# Designing a nanobody against a DUF6292 domain-containing protein

The starting design was a 121-residue nanobody (VHH) directed at a DUF6292 domain-containing protein from Actinoplanes. All structures here were computed, and every statement about binding rests on a predicted score for the interface rather than on a measurement.

Target sequence: MTPWEYLRAVAEALEAAGVAVADWRADDDEGWIPFDRARPSAVTWDYDQAGLGWSAQTGWYLLLITSPGRRVSRPLPATATAEPSVVVAAVLDCR

Starting nanobody: QVQLQESGGGLVQPGGSLRLSCAASGRISSRNIVSWFRQAPGKEREFVAVAIWGVGKTFYADSVQGRFTVSRDDAKNTVYLQMNSLKPEDTAVYYCAIADFLSGYKTSIYWGQGTQVTVSA

Here is the predicted structure of the unmutated complex.
């Protein structure tokens, strides 16, 4: 199972749980799932951009961006191999 | 494969209650995610509730928090949405969706056909 397949599974689980996502992308070590601000969603953030980051080394985190160059990273309680449902629950807990 | 059938919708007065059912016609793991959405005429589909059975957590949209409850009956392969203290703004077609995971990463997502809930005096 590749990182791309893993992030796709998480993105699909987020959609099924009502969290609107715009895309997913990954390389061997890092991944990104941006939230889709154009659609109704179970989570919303008062930031210019928001999404989930993934590190093969440290796991999942919430990334919140205001204007270019300013961002906040909040670790989520989900390891780099956590089942998609665990990641979804962690995101919903942060609302 | 798996087919979902919602039922339990209908016409109810404000303050009333309804229980929606979502019956699955096939094998679904006990570690699924069950979601309820609704769509009112002229509006986009919106999140109502989600139950993540593998981690034992449920979440609700702010507009229904405290009034709606998700539950399930494993013996009947059925999920429920109990809707209490109904308001006219709850009028919509309600849909269930189930995300089922195989080997942790393969996801199968199933959608129901919808059931109409109408809340009016």
């Amino acid at each position: 199972m590749t990182p791309w397949e893993y992030l796709r599974a998480v993105a699909e689980a987020l959609e099924a749980a009502g969290v609107a996502v715009a895309d997913w992308r990954a390389d061997d070590d890092e991944g990104w799932i941006p939230f889709d601000r154009a659609r109704p969603s179970a989570v919303t953030w008062d930031y210019d951009q928001a999404g989930l980051g993934w590190s093969a080394q440290t796991g999942w985190y919430l990334l919140l961006i205001t204007s270019p160059g300013r961002r906040v990273s909040r670790p989520l309680p989900a390891t780099a191999t956590a089942e998609p449902s665990v990641v979804v629950a962690a995101v919903l807990d942060c609302r | 494969q798996v087919q979902l059938q919602e039922s339990g919708g209908g016409l109810v007065q404000p303050g009333g209650s309804l229980r929606l059912s979502c019956a699955a016609s096939g094998r679904i793991s006990s570690r699924n995610i069950v979601s309820w959405f609704r769509q009112a005429p002229g509006k986009e589909r919106e999140f109502v509730a989600v139950a993540i059975w593998g981690v034992g957590k449920t979440f609700y949209a702010d507009s229904v928090q405290g009034r709606f409850t998700v539950s399930r009956d494993d013996a009947k392969n059925t999920v429920y949405l109990q809707m209490n203290s109904l308001k006219p703004e709850d009028t919509a077609v309600y849909y269930c969706a189930i995300a089922d995971f195989l080997s942790g990463y393969k996801t199968s997502i199933y959608w129901g056909q919808g059931t109409q809930v109408t809340v009016s005096a």

Residues are numbered sequentially along each chain, without an antibody numbering scheme.

The nanobody sat across two alanine-rich helical stretches of the target and their neighbouring loops. In CDR1, R31 formed a salt bridge with target E83, I33 lay against target A17, S85 and V88, and S35 hydrogen-bonded to the backbone of target A16. CDR2 followed the target surface from S85 to D93, with a salt bridge from binder K57 to D93. In CDR3, F101 touched target A13 and P84, and I109 touched target E12 and A16. Framework residues met the target's loops.

Each trial applied substitutions to the working design, the best one so far, and was judged against it.

## Trial 1: I52L, F59Q and Y105R

With I52L and F59Q in CDR2 and Y105R in CDR3, the nanobody was predicted to bind much more weakly, and no reliable pose emerged. I52 had rested on target S85, V88 and A89, and F59 on target A89, L92 and D93, while Y105 had no steady contact. Replacing a phenyl ring with a polar amide may have cost hydrophobic packing, but the three effects could not be separated. The starting design was retained.

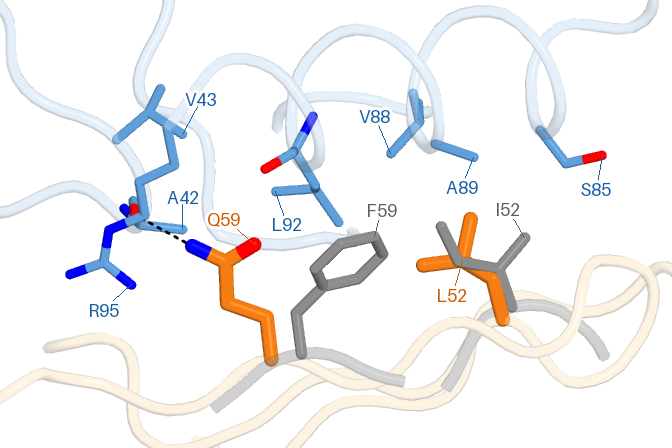
I52L and F59Q near target V88, A89 and L92, with old side chains gray, new ones orange and target residues blue. Here and below, any dashes link polar atoms that lie close in one sampled model; only those that persist from model to model count as bonds in the text.

## Trial 2: G54L and S103P

The pairing of G54L in CDR2 with S103P in CDR3 raised the predicted affinity. Neither original residue had held a steady contact. L54 now reached target E83, although binder V55 left target V86, and P103 stayed clear of the target. Leucine may have added buried surface and proline may have stiffened its loop, but neither was tested alone. Both entered the working design.

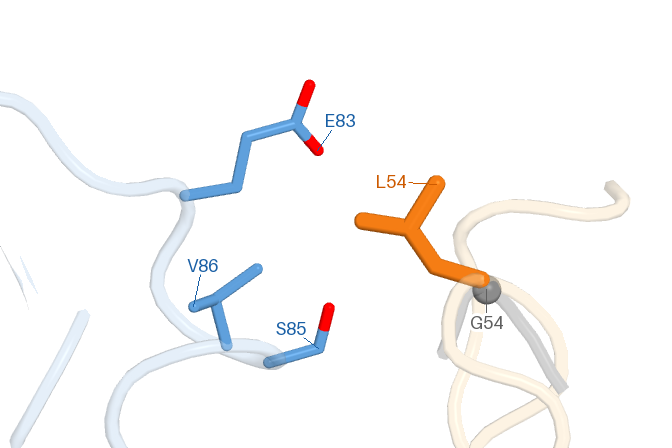
G54L beside target E83, S85 and V86.

## Trial 3: S29L, R31T and I52L

S29L and R31T in CDR1, together with I52L, gave a variant that was inferior by the score. Position 29 made no steady contact in either form, and L52 kept target V88 and A89 but not S85. The short, neutral T31 only grazed target S85, giving up the arginine's salt bridge to target E83. That loss was a plausible cause, though neighbouring contacts shifted too. None of the three was kept.

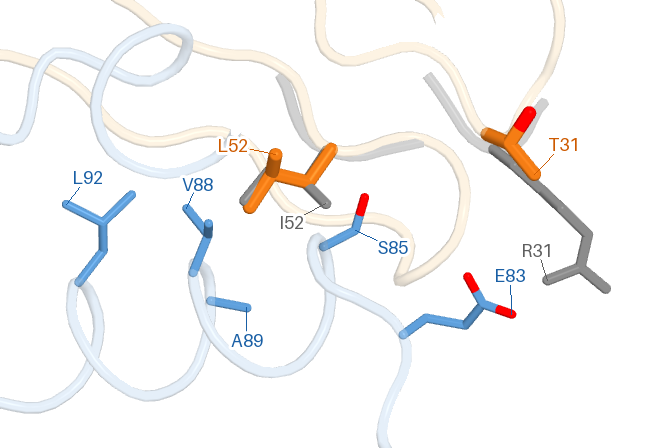
I52L and R31T with target E83, S85, V88 and A89.

## Trial 4: I33E

The single CDR1 substitution I33E was predicted to destabilize the complex severely. Isoleucine had lain against target S85 and V88, whereas the glutamate variant could not be placed with confidence. Burying a carboxylate on this largely nonpolar surface probably cost hydration without supplying a positive partner. I33 stayed.

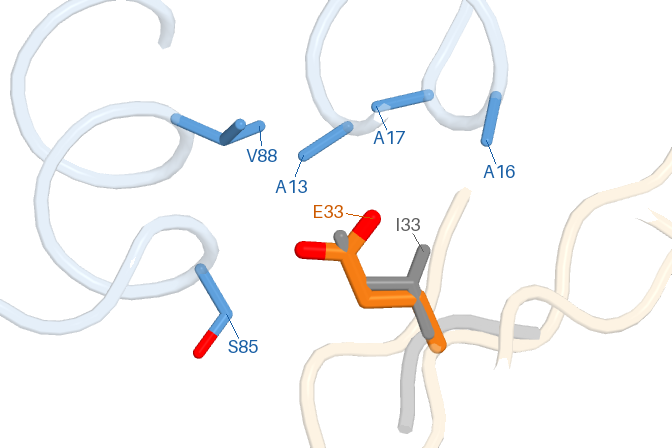
I33E laid onto the earlier design's pose, near target A17, S85 and V88.

## Trial 5: F59M

Predicted affinity was far lower with F59M. The phenyl ring had covered target A89, L92 and D93, while methionine met target A42, L92 and R95. Binder K57 gained contact with target L92, but the backbone hydrogen bond from binder Y60 to target R95 disappeared. A flexible chain, though hydrophobic, was apparently a poor replacement for a flat ring. The substitution was dropped.

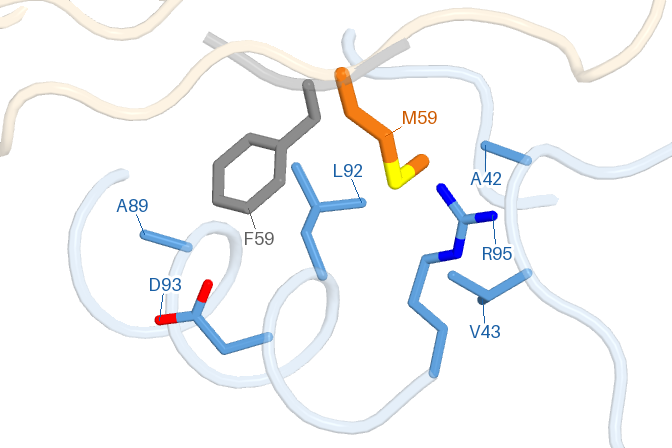
F59M among target A42, A89, L92, D93 and R95.

## Trial 6: F59D and A99S

Combining F59D with A99S in CDR3 led to much weaker predicted binding and no dependable pose. Aspartate removed the ring from target A89 and L92 and would have brought a negative charge close to target D93. Serine added polarity where A99 had just brushed target A16. Either could have contributed, and both were discarded.

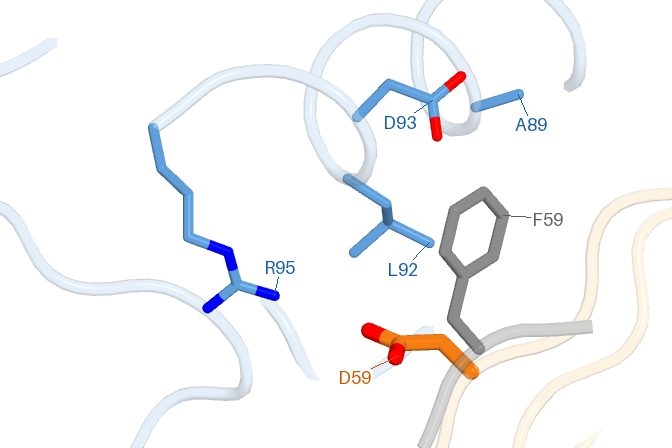
F59D near target A89, L92, D93 and R95.

## Trial 7: A99L

The variant carrying A99L was predicted to bind more tightly. Where alanine had scarcely reached target A16, leucine settled against both target A13 and A16, although binder I33 lost contact with target V88. Small alanines leave room on a helix face, and the longer nonpolar side chain probably filled it. L99 joined the working design.

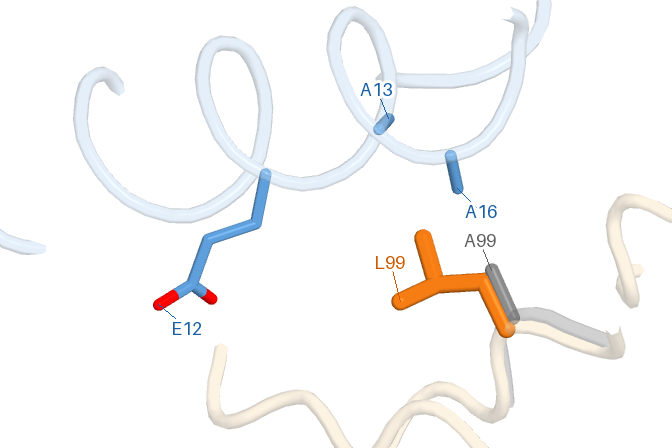
A99L facing target E12, A13 and A16.

## Trial 8: L99I

Exchanging that leucine for its isomer, L99I, sharply lowered the predicted affinity. I99 still touched target A13 and A16 and added target E12, while binder I33 lost a contact with target A13. These changes hardly explained so large a drop. Isoleucine branches closer to the backbone, which may have fitted the space less well. Leucine was retained.

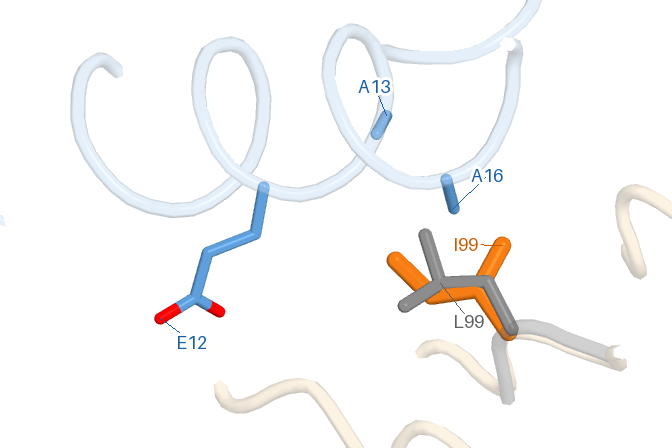
L99I with target E12, A13 and A16.

## Trial 9: I109M

I109M in CDR3 left predicted binding essentially unchanged. Both side chains lay against target A16. Binder I33 gained contact with that alanine, and binder F101 lost target A13. The position seemed to accept either nonpolar shape, and the working design kept I109.

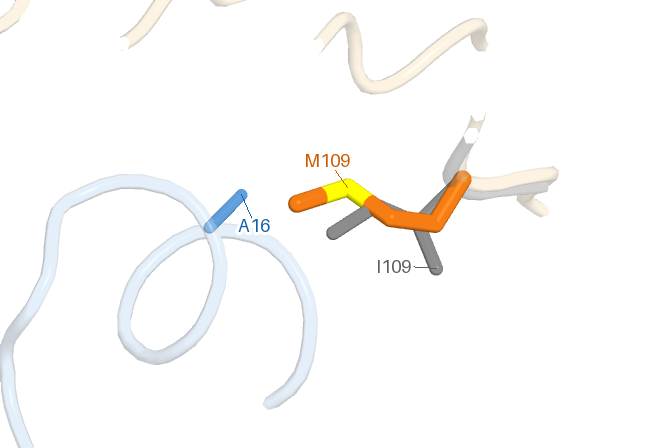
I109M next to target A16.

## Trial 10: S30D, I52L and T58I

S30D in CDR1, with I52L and T58I in CDR2, proved superior by the score. Positions 30 and 58 had no steady target contact before or after. L52 held target V88 and A89 and released S85, which binder L54 picked up. Elsewhere, binder I33 left target S85, F101 left target A13, and K57 kept its salt bridge to target D93 but no longer packed against it.

The contacts offered no clear reason for the gain. I52L had also appeared in two unsuccessful combinations, so its own effect remained unknown. All three substitutions were carried forward.

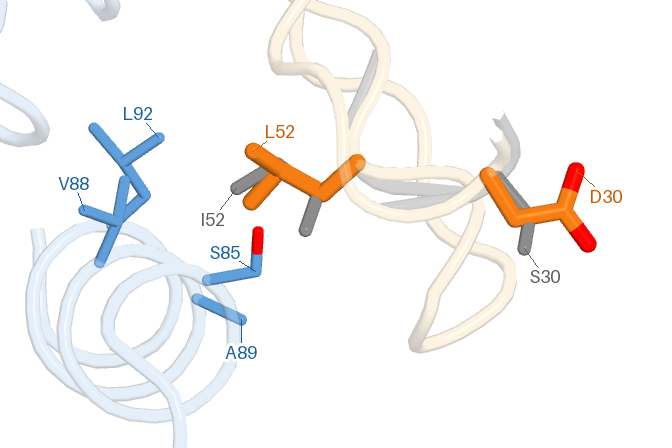
I52L and S30D, shown with target S85, V88, A89 and L92.

## Trial 11: T107L

T107L in CDR3 was predicted to destabilize the complex markedly. Threonine had touched target A9 and hydrogen-bonded to target E12. Leucine spread over target R8, A9 and E12 but could not form that bond. Binder Y105 gained a backbone hydrogen bond to target R8 and L99 reached target E12, while I109 left target A16. The new contacts apparently could not replace a hydroxyl paired with a carboxylate, and T107 stayed.

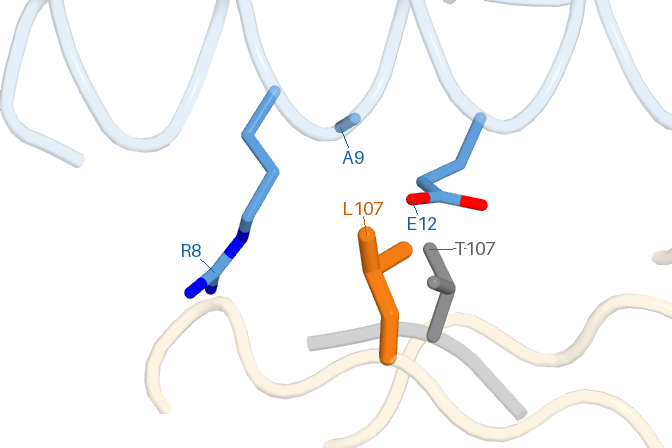
T107L against target R8, A9 and E12.

## Trial 12: I33V, F59W and I109D

Introducing I33V, F59W and I109D together made predicted binding far weaker and left the pose uncertain. Valine shortened a side chain that had touched target A13, tryptophan enlarged the ring over target A89, L92 and D93, and aspartate put a charge where isoleucine had met target A16. With three possible causes, the trial could not establish whether tryptophan alone would fit. The set was rejected.

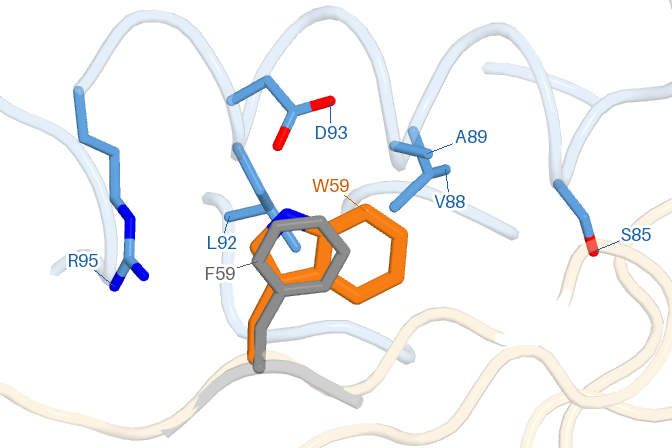
F59W laid onto the earlier design's pose, near target A89, L92 and D93.

## Trial 13: F59Y

With F59Y, predicted affinity stayed about the same. Tyrosine preserved the ring's contacts with target A89, L92 and D93 and added hydrogen bonds to D93 and the backbone of A89. Binder I109 lost target A16. The shared ring probably mattered most, as new hydrogen bonds often only repay the cost of shedding water. F59 remained in the working design.

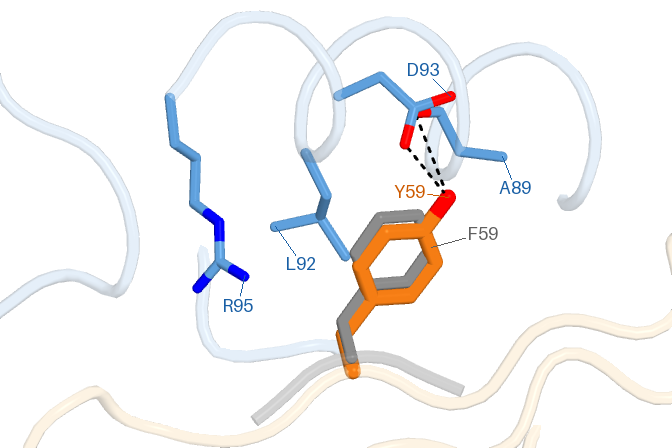
F59Y with target A89, L92, D93 and R95.

## Trial 14: S35R and L54R

The double substitution S35R and L54R was far inferior by the score, and yielded no trustworthy pose. S35 had hydrogen-bonded to the backbone of target A16, and L54 had rested on target E83 and S85. An arginine near E83 might have offered a salt bridge, but one at position 35 may have been too bulky for the serine's place. Neither was isolated, and neither was kept.

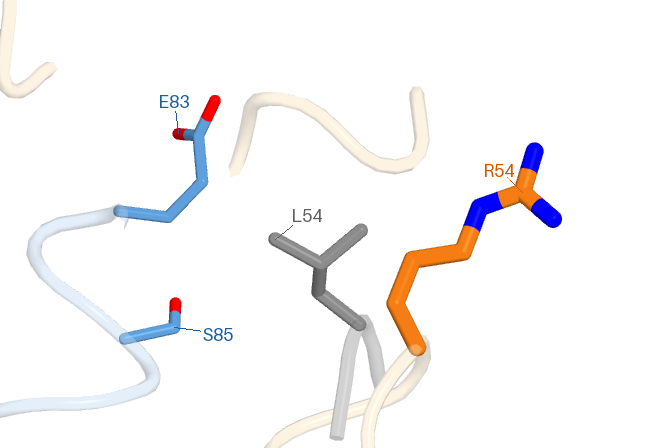
L54R laid onto the earlier design's pose, beside target E83 and S85.

## Trial 15: V55S and Y105E

V55S in CDR2 and Y105E in CDR3 together reduced predicted affinity greatly. V55 had packed against target V86, whereas serine only skimmed target S85, V86 and A89. Y105, which by now lay against target M1, Y6 and A9, gave way to a glutamate with no steady contact. Smaller shifts occurred elsewhere, but the loss of nonpolar packing at one or both positions was the likelier cause. The working design was unchanged.

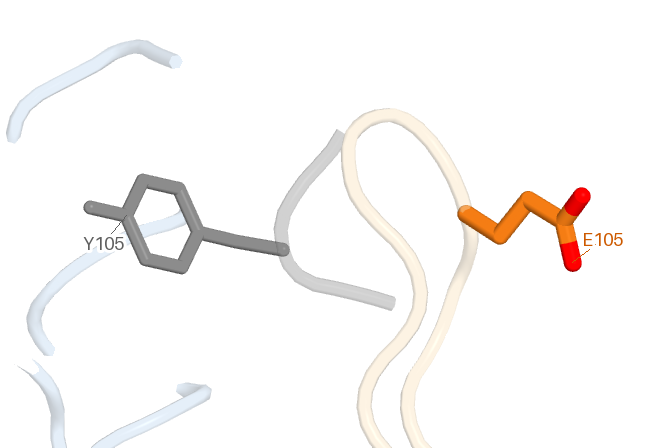
Y105E, with the old binder laid onto the new pose and no target residue close enough to be drawn.

## Trial 16: S35N

The nanobody bearing S35N alone was predicted to bind much more weakly. Asparagine, like serine, hydrogen-bonded to the backbone of target A16, so the contacts did not explain the result. The larger amide may have crowded a close approach to the target, which would also fit the outcome with arginine. S35 was retained.

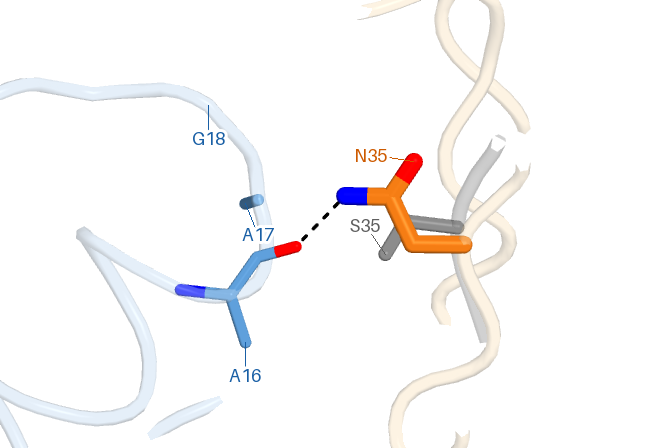
S35N beside target A16, A17 and G18.

## Trial 17: S35F, L99F and F101N

S35F, L99F and F101N were jointly predicted to destabilize the complex strongly, and no confident placement was found. Phenylalanine at 35 could not supply the serine's hydrogen bond to target A16, and at 99 it added bulk over target A13 and A16. Asparagine removed the ring that had touched target P84. Crowding and lost contacts were both plausible, and all three substitutions were set aside.

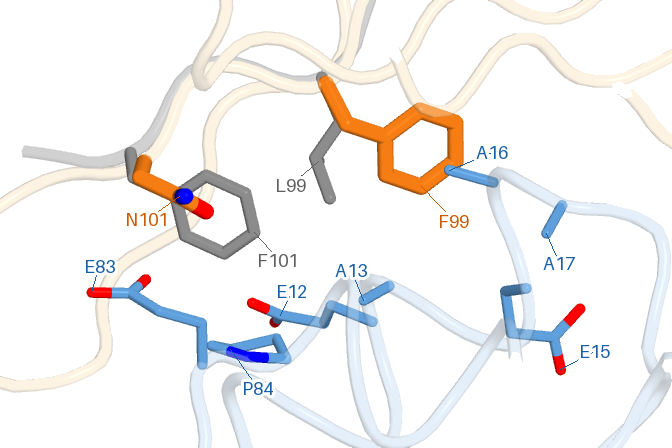
L99F and F101N laid onto the earlier design's pose, near target A13, A16 and P84.

## Trial 18: F59L

F59L gave a far lower predicted affinity. Leucine kept target L92 but lost A89 and D93, while binder V55 gained target S85. As with methionine, an aliphatic side chain seemed unable to cover the surface that phenylalanine or tyrosine spanned. F59 stayed.

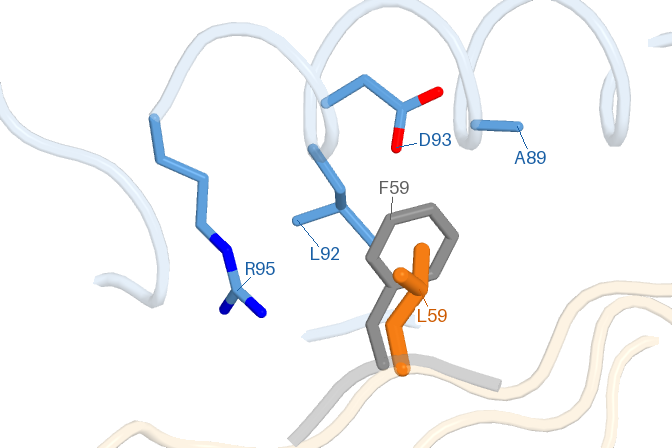
F59L with target A89, L92, D93 and R95.

## The final design

The best design overall came from trial 10 and carried S30D, I52L, G54L, T58I, A99L and S103P. It was predicted to bind much more tightly than the starting nanobody, with a confidently modelled interface. Of its substitutions, only A99L had been tested alone.

Final nanobody: QVQLQESGGGLVQPGGSLRLSCAASGRISDRNIVSWFRQAPGKEREFVAVALWLVGKIFYADSVQGRFTVSRDDAKNTVYLQMNSLKPEDTAVYYCAILDFLPGYKTSIYWGQGTQVTVSA

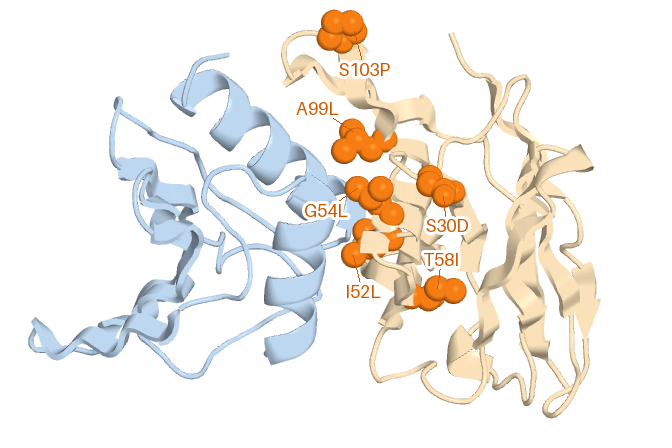
The final complex, with the target pale blue, the binder pale orange and the side chains that differ from the start as orange spheres.

## What this target wants from a binder

The predictions favored closely fitted nonpolar side chains on the target's helices. Over target A89, L92 and D93, binder position 59 needed a phenylalanine or tyrosine ring. Over target A13 and A16, position 99 did best with leucine, while nearby position 33 preferred isoleucine to glutamate and position 109 accepted isoleucine or methionine. Binder L52, L54, V55, F101 and Y105 extended the packing, although their separate contributions were not established.

The favored polar contacts came from small hydroxyl side chains: binder S35 to the backbone of target A16, and binder T107 to target E12. The best design also kept salt bridges from binder R31 to target E83 and from binder K57 to target D93.

The predictions argued against a negative charge at position 33, a larger residue at 35, an aliphatic chain at 59, isoleucine at 99 and leucine at 107. Additional contacts alone did not ensure higher predicted affinity, and the shape of each side chain appeared to matter as much as its hydrophobicity.